# Side-chain changes in a nanobody directed at a bacterial SRPBCC family protein

The target was a bacterial SRPBCC family protein, or possibly one domain of it: MRIRRRVSIEAAPETVWDVITDLRRASEWAPGFDDYPFISPDWPQQGSKATWRYHAGPLSFDFDLTITESLRGEALQITNRSLFGQGLEVYSFTNSGGITTVWYDGSDQPNEARLIEMMDRTMAGLKTYCERRAKEGSA

The starting nanobody, numbered sequentially, was: QVQLQESGGGLVQPGGSLRLSCAASGSILSSDVVGWYRQAPGKQREPVAISGALGITRYAEPVKGRFTISRDNAQNKVYLQMNSLKPEDTAVYYCWLVDAGTLEASWGQGTQVTVSS

Computed backbone of the complex, before any changes:
């Protein structure tokens, strides 16, 4: 199934792209993204891989990620594989007047209404985090 | 929140068979992950069987070849066929479901299986 979202962020597109791809710090803006048993040394280059481990109480589920397009500040495409199936996540970045618009397109995602709500919260967290960093960097 | 209820447990002799059922209060999507775990008295709970998307199944080593997980998404049910039962299979068996969209887990109340002569 398909999920499309966008968010406008007052930060450089390279700053936003760097935040999305820094998996070791993802939990600072996206709670629950805090266990990565594997991140390849070339992450986030095209072809690089990572594993995200999701915990549901005593259960754990691995999501195997592969970057299929990586253009810093412009484009990011990631495939994922898990016991829940396969998916493709596409990010694109445009900047106008100091505002970066991040376009997210998630195809072959699980079709649940609550996934949309979770994505909206995650995108809001990304916005707040990136804008704080941009202000700190300009101070 | 999906509610889960197990049934089909009971007392059976070694070498016997049981079929456990797990009824869900809501829809089970083909992309949801479902499974069973068990807990014997005084022991830690342990995984038994998993059914994932695209027909993927996985089993704990002690039950491979004897137990089969299956699902009927149209009826919102999960099954565990247990053949060639052994005394060490005695435990409370719990079904679980993880929602593919939210990744939230649901757990059943458990059903007792006792393998004894």
């Amino acid at each position: 199934m398909r999920i499309r979202r966008r968010v406008s962020i007052e930060a450089a597109p390279e700053t936003v792209w760097d935040v999305i791809t820094d998996l070791r710090r993802a939990s600072e803006w996206a709670p629950g993204f805090d266990d990565y048993p594997f991140i390849s040394p070339d992450w986030p280059q095209q072809g690089s891989k990572a594993t995200w481990r999701y915990h549901a109480g005593p259960l754990s589920f691995d999501f195997d990620l592969t970057i299929t397009e990586s253009l810093r500040g412009e484009a990011l495409q990631i495939t994922n594989r898990s016991l829940f199936g396969q998916g493709l996540e596409v990010y694109s970045f445009t900047n106008s007047g100091g505002i970066t618009t991040v376009w997210y397109d998630g195809s072959d995602q699980p079709n649940e209404a609550r996934l949309i709500e979770m994505m909206d919260r995650t995108m809001a967290g990304l916005k707040t985090y990136c804008e704080r960093r941009a202000k700190e960097g300009s101070a | 929140q999906v509610q889960l209820q197990e049934s089909g447990g009971g007392l059976v002799q070694p070498g016997g068979s049981l079929r456990l059922s797990c009824a869900a209060s809501g829809s089970i999507l083909s992309s949801d992950v479902v499974g069973w775990y068990r807990q014997a008295p005084g022991k830690q709970r342990e995984p038994v069987a998993i059914s994932g998307a695209l027909g993927i199944t996985r089993y704990a080593e002690p039950v491979k070849g004897r137990f089969t997980i299956s699902r009927d998404n149209a009826q919102n049910k999960v099954y565990l066929q247990m053949n060639s039962l052994k005394p060490e299979d005695t435990a409370v068996y719990y079904c679980w479901l993880v929602d593919a969209g939210t990744l939230e887990a649901s757990w059943g109340q458990g059903t007792q299986v006792t393998v004894s002569s």

All structures and binding changes described here were computed, not measured.

## 1. S31N/A105L

Binder S31, in CDR1, grazed target F84 and P110, while A105, in CDR3, scarcely reached target A56. The mutations were predicted to strengthen binding, and this design became the baseline. N31 remained peripheral, but L105 lay against target A56 and L59, and framework Y37 also met L59. Fuller burial of this nonpolar patch probably contributed.

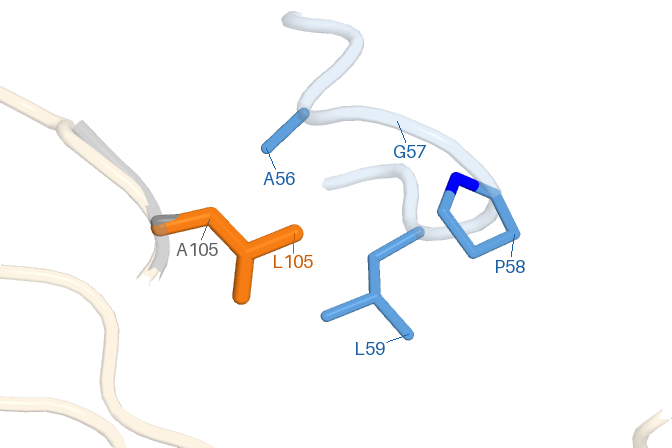
A105L beside target A56, P58 and L59, with the old side chain gray, the new one orange and target residues blue. In every panel, a dashed line is a polar contact in that particular model; the text counts only contacts that most of the models share.

## 2. G52S/V98I/L103I

Binder G52, in CDR2, brushed target L83. In CDR3, V98 contacted target F61 and F84, while L103 sat among target W52, Y54, F63 and F84, its backbone hydrogen-bonded to Y54. Predicted binding dropped sharply, and no reliable complex emerged. The aromatic cluster may be sensitive even to modest changes of shape.

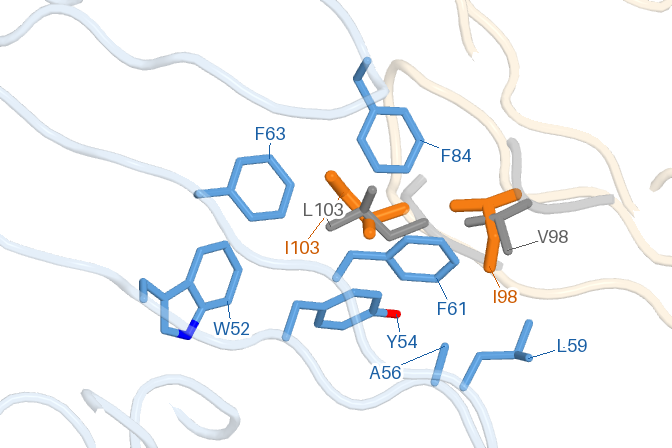
L103I and V98I with target W52, Y54, F61, F63 and F84.

## 3. G52Y/L103V/E104K

Binder G52 bordered target L83, L103 occupied the aromatic cluster, and E104 formed a salt bridge with target R114. This variant was predicted to be a far weaker binder than the baseline. Its placement was uncertain, though lysine would plausibly repel R114 and valine underfill the cluster.

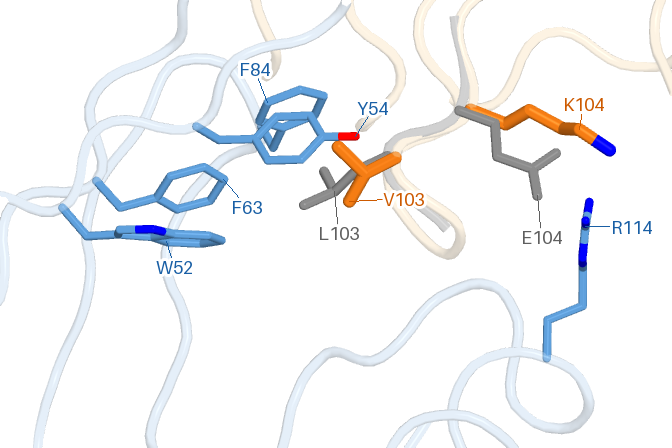
L103V and E104K, overlaid on the earlier pose, with target W52, Y54, F63, F84 and R114.

## 4. G52E/E104Q

Binder G52 again lay near target L83, and E104 paired with target R114. The mutations greatly weakened modelled binding. E52 rested against L83, while Q104 only skimmed target Y54 and R114. Losing the salt bridge and setting a charge beside a nonpolar residue could both have been costly.

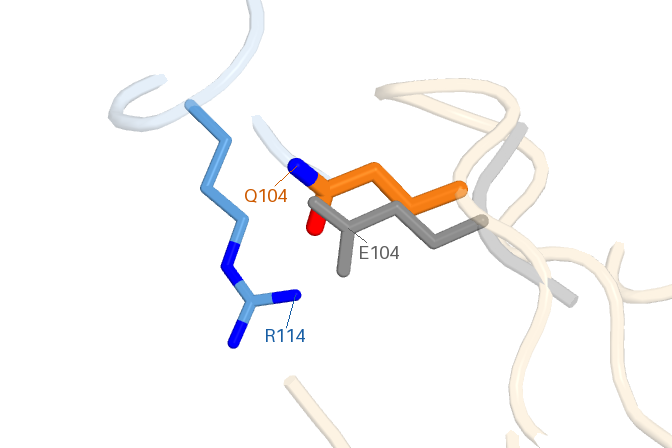
E104Q beside target R114.

## 5. A53I/L105M

Binder A53, in CDR2, touched target F84 and shared a backbone hydrogen bond with target L83; L105 covered target A56 and L59. Expected binding fell steeply. Yet those contacts all survived, and I53 added target G85, so the contacts did not explain the decline.

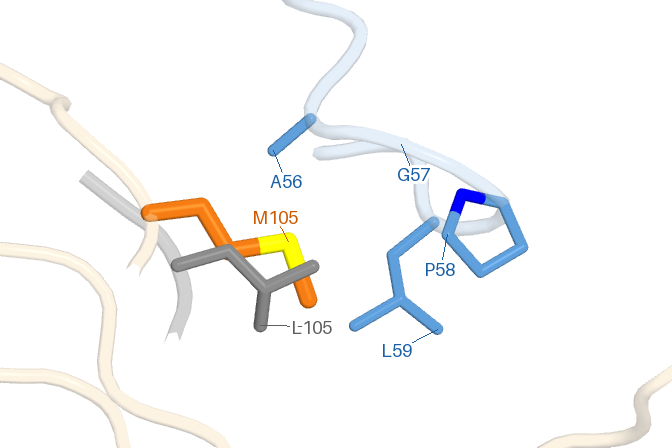
L105M with target A56, P58 and L59.

## 6. D99A/T102R/L103V

In the binder's CDR3, D99 grazed target F84 and N111, T102 leaned on target R114, and L103 filled the aromatic cluster. Against the baseline, the variant was computed to bind far more weakly. No dependable pose was found; arginine facing R114 and a shorter residue 103 were both plausible liabilities.

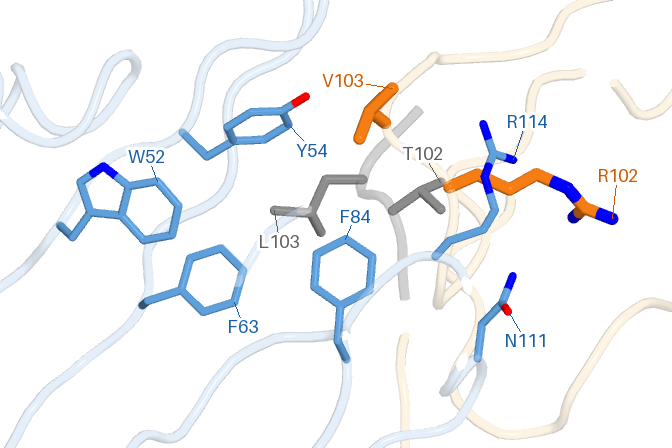
L103V and T102R, overlaid on the earlier pose, with target W52, Y54, F63, F84 and R114.

## 7. V98G/L103W/E104L

Binder V98 met target F61 and F84, L103 engaged the aromatic cluster, and E104 bridged to target R114. The predicted effect was a large weakening. W103 reached the same aromatics but lacked the backbone bond to target Y54, G98 hardly touched F84, and L104 had no consistent partner. These losses apparently outweighed new contacts of binder I50 with target L83 and binder L105 with target F61.

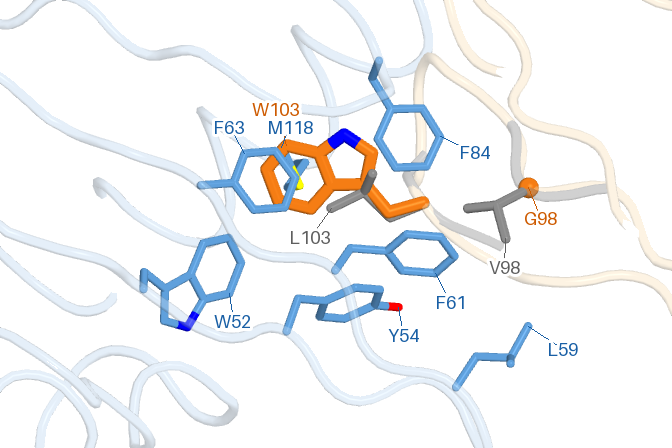
L103W and V98G with target W52, Y54, F61, F63 and F84.

## 8. G52A/R58I/D99S

In the binder, G52 brushed target L83, R58 of CDR2 lay against it, and D99 grazed target F84 and N111. Predicted binding rose, making this the baseline. A52 and I58 both nestled against L83, S99 stayed marginal, and binder T102 gained target M118. More nonpolar surroundings probably suited L83, although no mutation was tested alone.

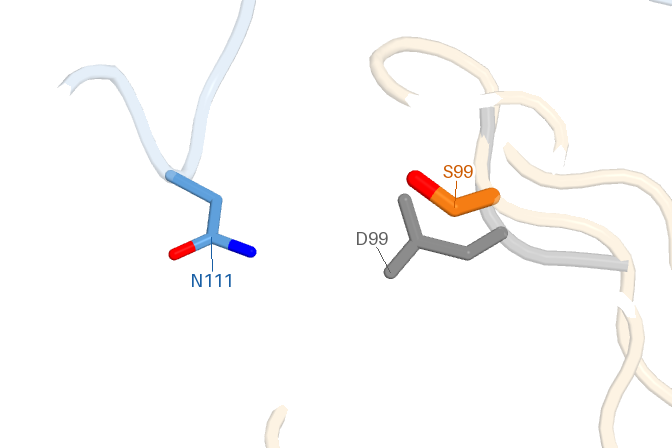
D99S near target N111.

## 9. L29S/S99D

Binder L29, in CDR1, made slight contact with target P110, as S99 did with target F84. The variant was predicted to bind about as well as the baseline, which was retained. S29 had no stable contact, and D99 approached the like-charged target E112. A new hydrogen bond from binder N31 to the target F84 backbone may have offset that repulsion.

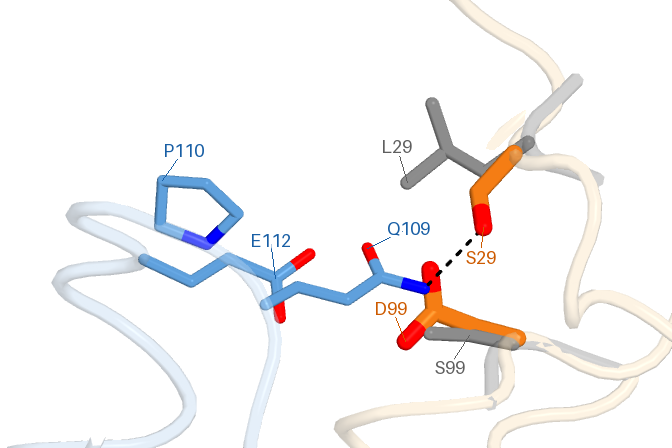
S99D and L29S with target Q109, P110 and E112.

## 10. A100P/L103S

Binder A100, in CDR3, rested on target F84, and L103 spanned the aromatic cluster. The mutations were expected to weaken binding severely. P100 kept F84, but S103 retained only target Y54. Binder S99 gained a hydrogen bond to target R114, while the E104 salt bridge and T102's contact with target M118 disappeared. Serine was probably too small and polar for the cluster.

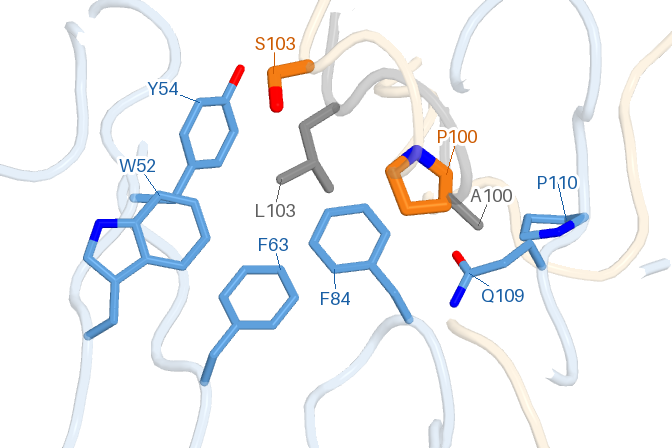
L103S and A100P with target W52, Y54, F63, F84 and P110.

## 11. V33I/G101P/L103V

Binder V33, in CDR1, contacted target F61, L83 and F84; G101, in CDR3, skimmed target L115; and L103 held the aromatic cluster. Modelled binding dropped markedly. I33 kept its partners, but the pose shifted: P101 took over the cluster, V103 kept only its backbone bond to target Y54, and the E104 salt bridge broke. The rearranged loop seemed a poorer fit.

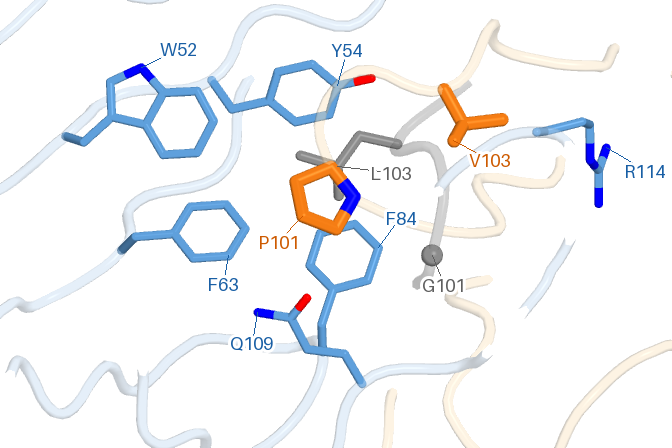
L103V and G101P with target W52, Y54, F63, F84 and R114.

## 12. N31Y/A100Q/T102Y

Binder N31 grazed target F84, A100 sat against it, and T102 met target R114 and M118. The variant was predicted to be much weaker than the baseline. Y31 and Q100 reached target P110, Y102 hydrogen-bonded to target E117, and binder D32 paired with R114. However, binder L103 lost target F63 and E104 lost its salt bridge, suggesting that the added bulk displaced CDR3.

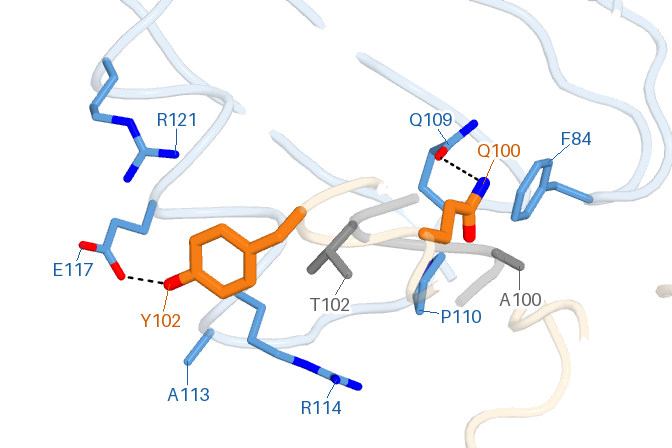
T102Y and A100Q with target F84, P110, R114 and E117.

## 13. L29S/L54E/S99D

Binder L29 and S99 lightly touched target P110 and F84, respectively, while L54, in CDR2, had no consistent partner. The mutations strengthened predicted binding and were carried forward. E54 formed a salt bridge with target R81, S29 settled against P110, and binder N31 bonded to the F84 backbone. Since L29S/S99D alone had been neutral, the gain pointed to L54E, probably through its charge pairing.

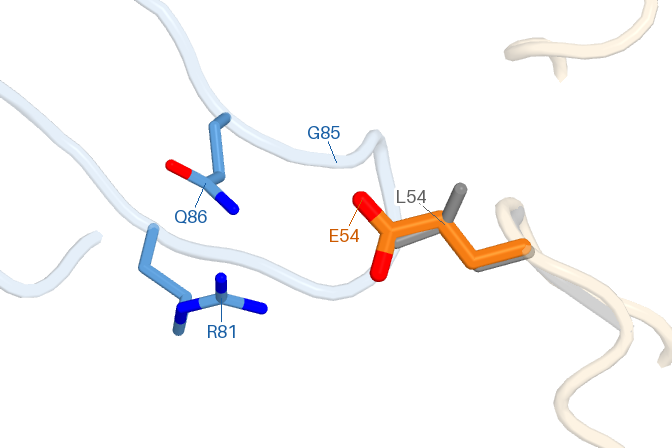
L54E with target R81, G85 and Q86.

## 14. S29D/A52N/G101R

Binder S29 contacted target P110, A52 adjoined target L83, and the G101 backbone hydrogen-bonded to target Q109. Computed binding fell substantially. D29 disengaged, and R101 met P110 but lost the Q109 bond. N52 bonded to the L83 backbone, whereas binder A53 and N31 lost their bonds to the target backbone. The larger residues may have disturbed these close approaches.

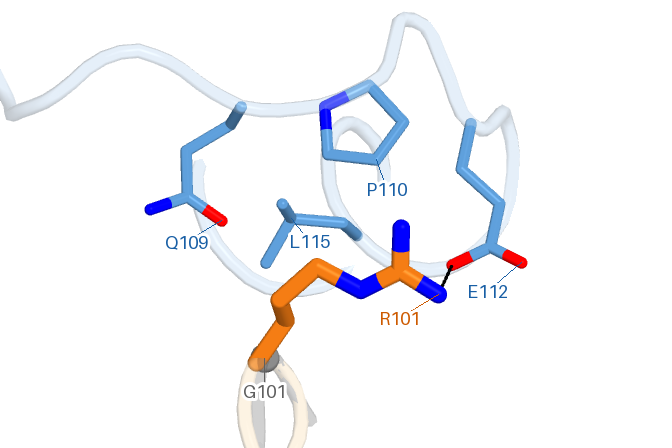
G101R with target Q109, P110, E112 and L115.

## 15. V33T/I56N/E104P

Binder V33 lay against target F61, L83 and F84; I56, in CDR2, brushed L83; and E104 paired with target R114. Relative to the baseline, this was predicted to be a far poorer binder. No trustworthy pose resulted. Threonine brought a hydroxyl to a nonpolar site, and proline removed the acid and constrained CDR3, any of which might have mattered.

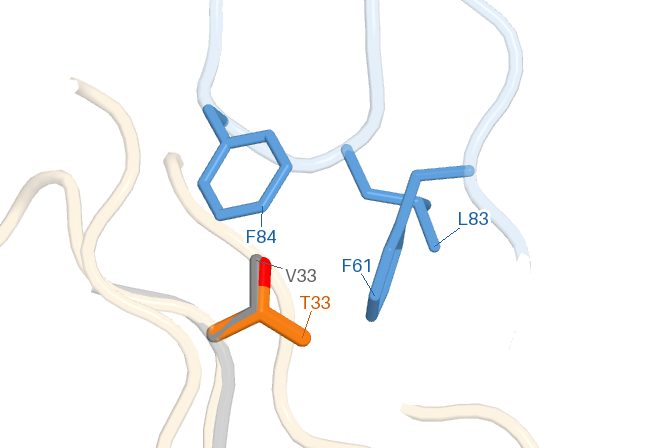
V33T, overlaid on the earlier pose, with target F61, L83 and F84.

## 16. E54Y/G101A

Binder E54 bridged to target R81, and G101 bonded to target Q109. The mutations were predicted to weaken binding. Binder Y54 touched target G85 and hydrogen-bonded to the target Q86 backbone, while A101 met target P110 and L115 as binder T102 lost L115. These contacts apparently could not replace the salt bridge and the Q109 bond.

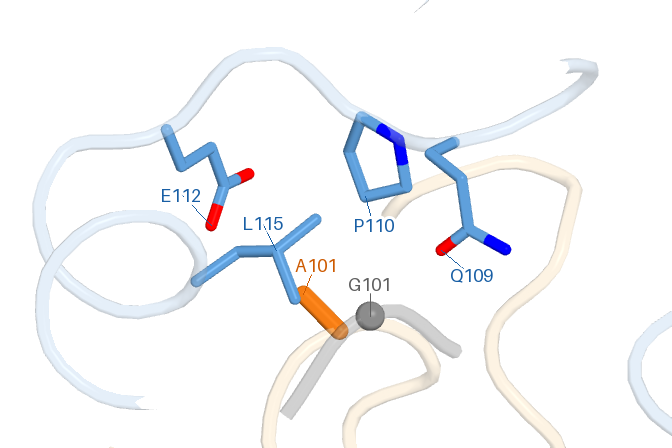
G101A with target Q109, P110, E112 and L115.

## 17. S29G/W96Y

Binder S29 touched target P110, and W96, in CDR3, covered target L59 and F61. Predicted binding stayed roughly level, and the baseline stood. G29 disengaged, Y96 kept only L59, and binder N31 lost its bond to target F84, suggesting that these contacts contributed little.

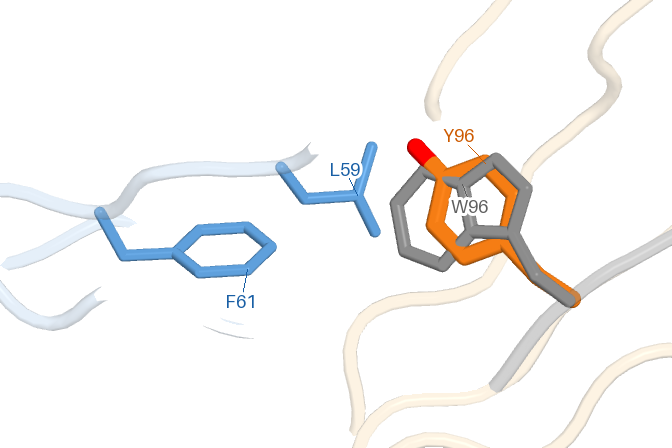
W96Y with target L59 and F61.

## 18. N31E/V33Y/L103F

Binder N31 bonded to the target F84 backbone, V33 met target F61, L83 and F84, and L103 occupied the aromatic cluster. The variant was expected to bind far less well than the baseline. It could not be placed with confidence, perhaps because the two aromatic rings crowded sites fitted by smaller aliphatic residues.

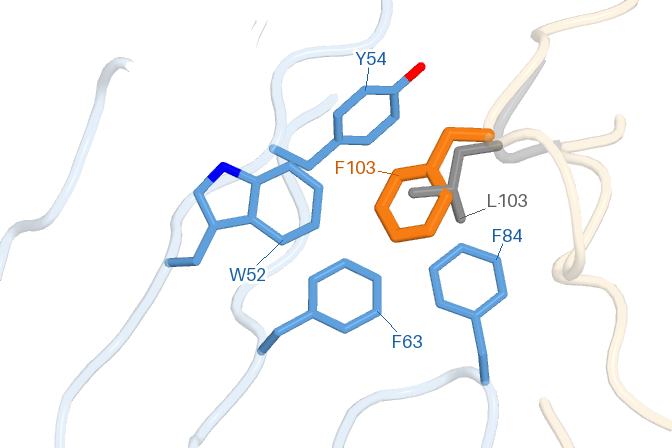
L103F, overlaid on the earlier pose, with target W52, Y54, F63 and F84.

## What the predictions favored

Design 13 was the best overall and was predicted to bind far better than the starting nanobody. It carried L29S/S31N/G52A/L54E/R58I/A105L, with position 99 restored to aspartate.

Its sequence was: QVQLQESGGGLVQPGGSLRLSCAASGSISSNDVVGWYRQAPGKQREPVAISAAEGITIYAEPVKGRFTISRDNAQNKVYLQMNSLKPEDTAVYYCWLVDAGTLELSWGQGTQVTVSS

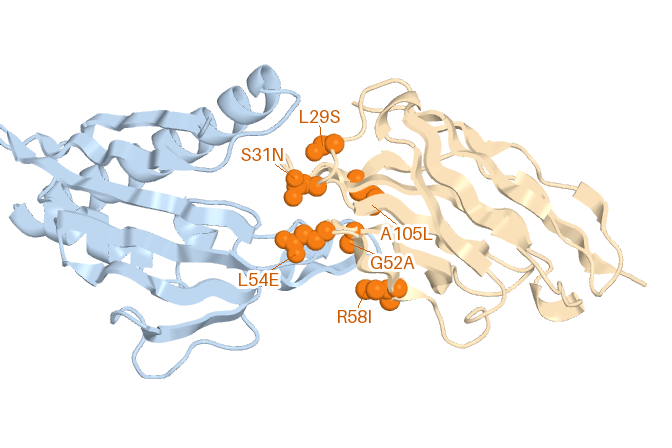
The final complex, with the target pale blue, the binder pale orange and side chains differing from the start as orange spheres.

The predictions favored a nonpolar center with closely fitted side chains. Binder L103 occupied the cluster of target W52, Y54, F63 and F84, and every design replacing it fared far worse, although each carried other mutations. Binder V33 and V98 covered target F61 and F84, small A52 and A53 joined I58 around target L83, and L105 covered target A56 and L59. Compact residues at binder positions 100 to 102 appeared to suit CDR3, with G101 bonding to target Q109.

Around this center, the predictions favored acids opposite the target's arginines: binder E104 for R114 and, best supported by direct comparison, binder E54 for R81. Binder positions 29, 96 and 99 tolerated some variation. The changes to avoid, as far as combined mutations could show, were reshaping L103, removing either salt bridge, enlarging position 52 beyond alanine, and adding bulk or proline at the tip of CDR3.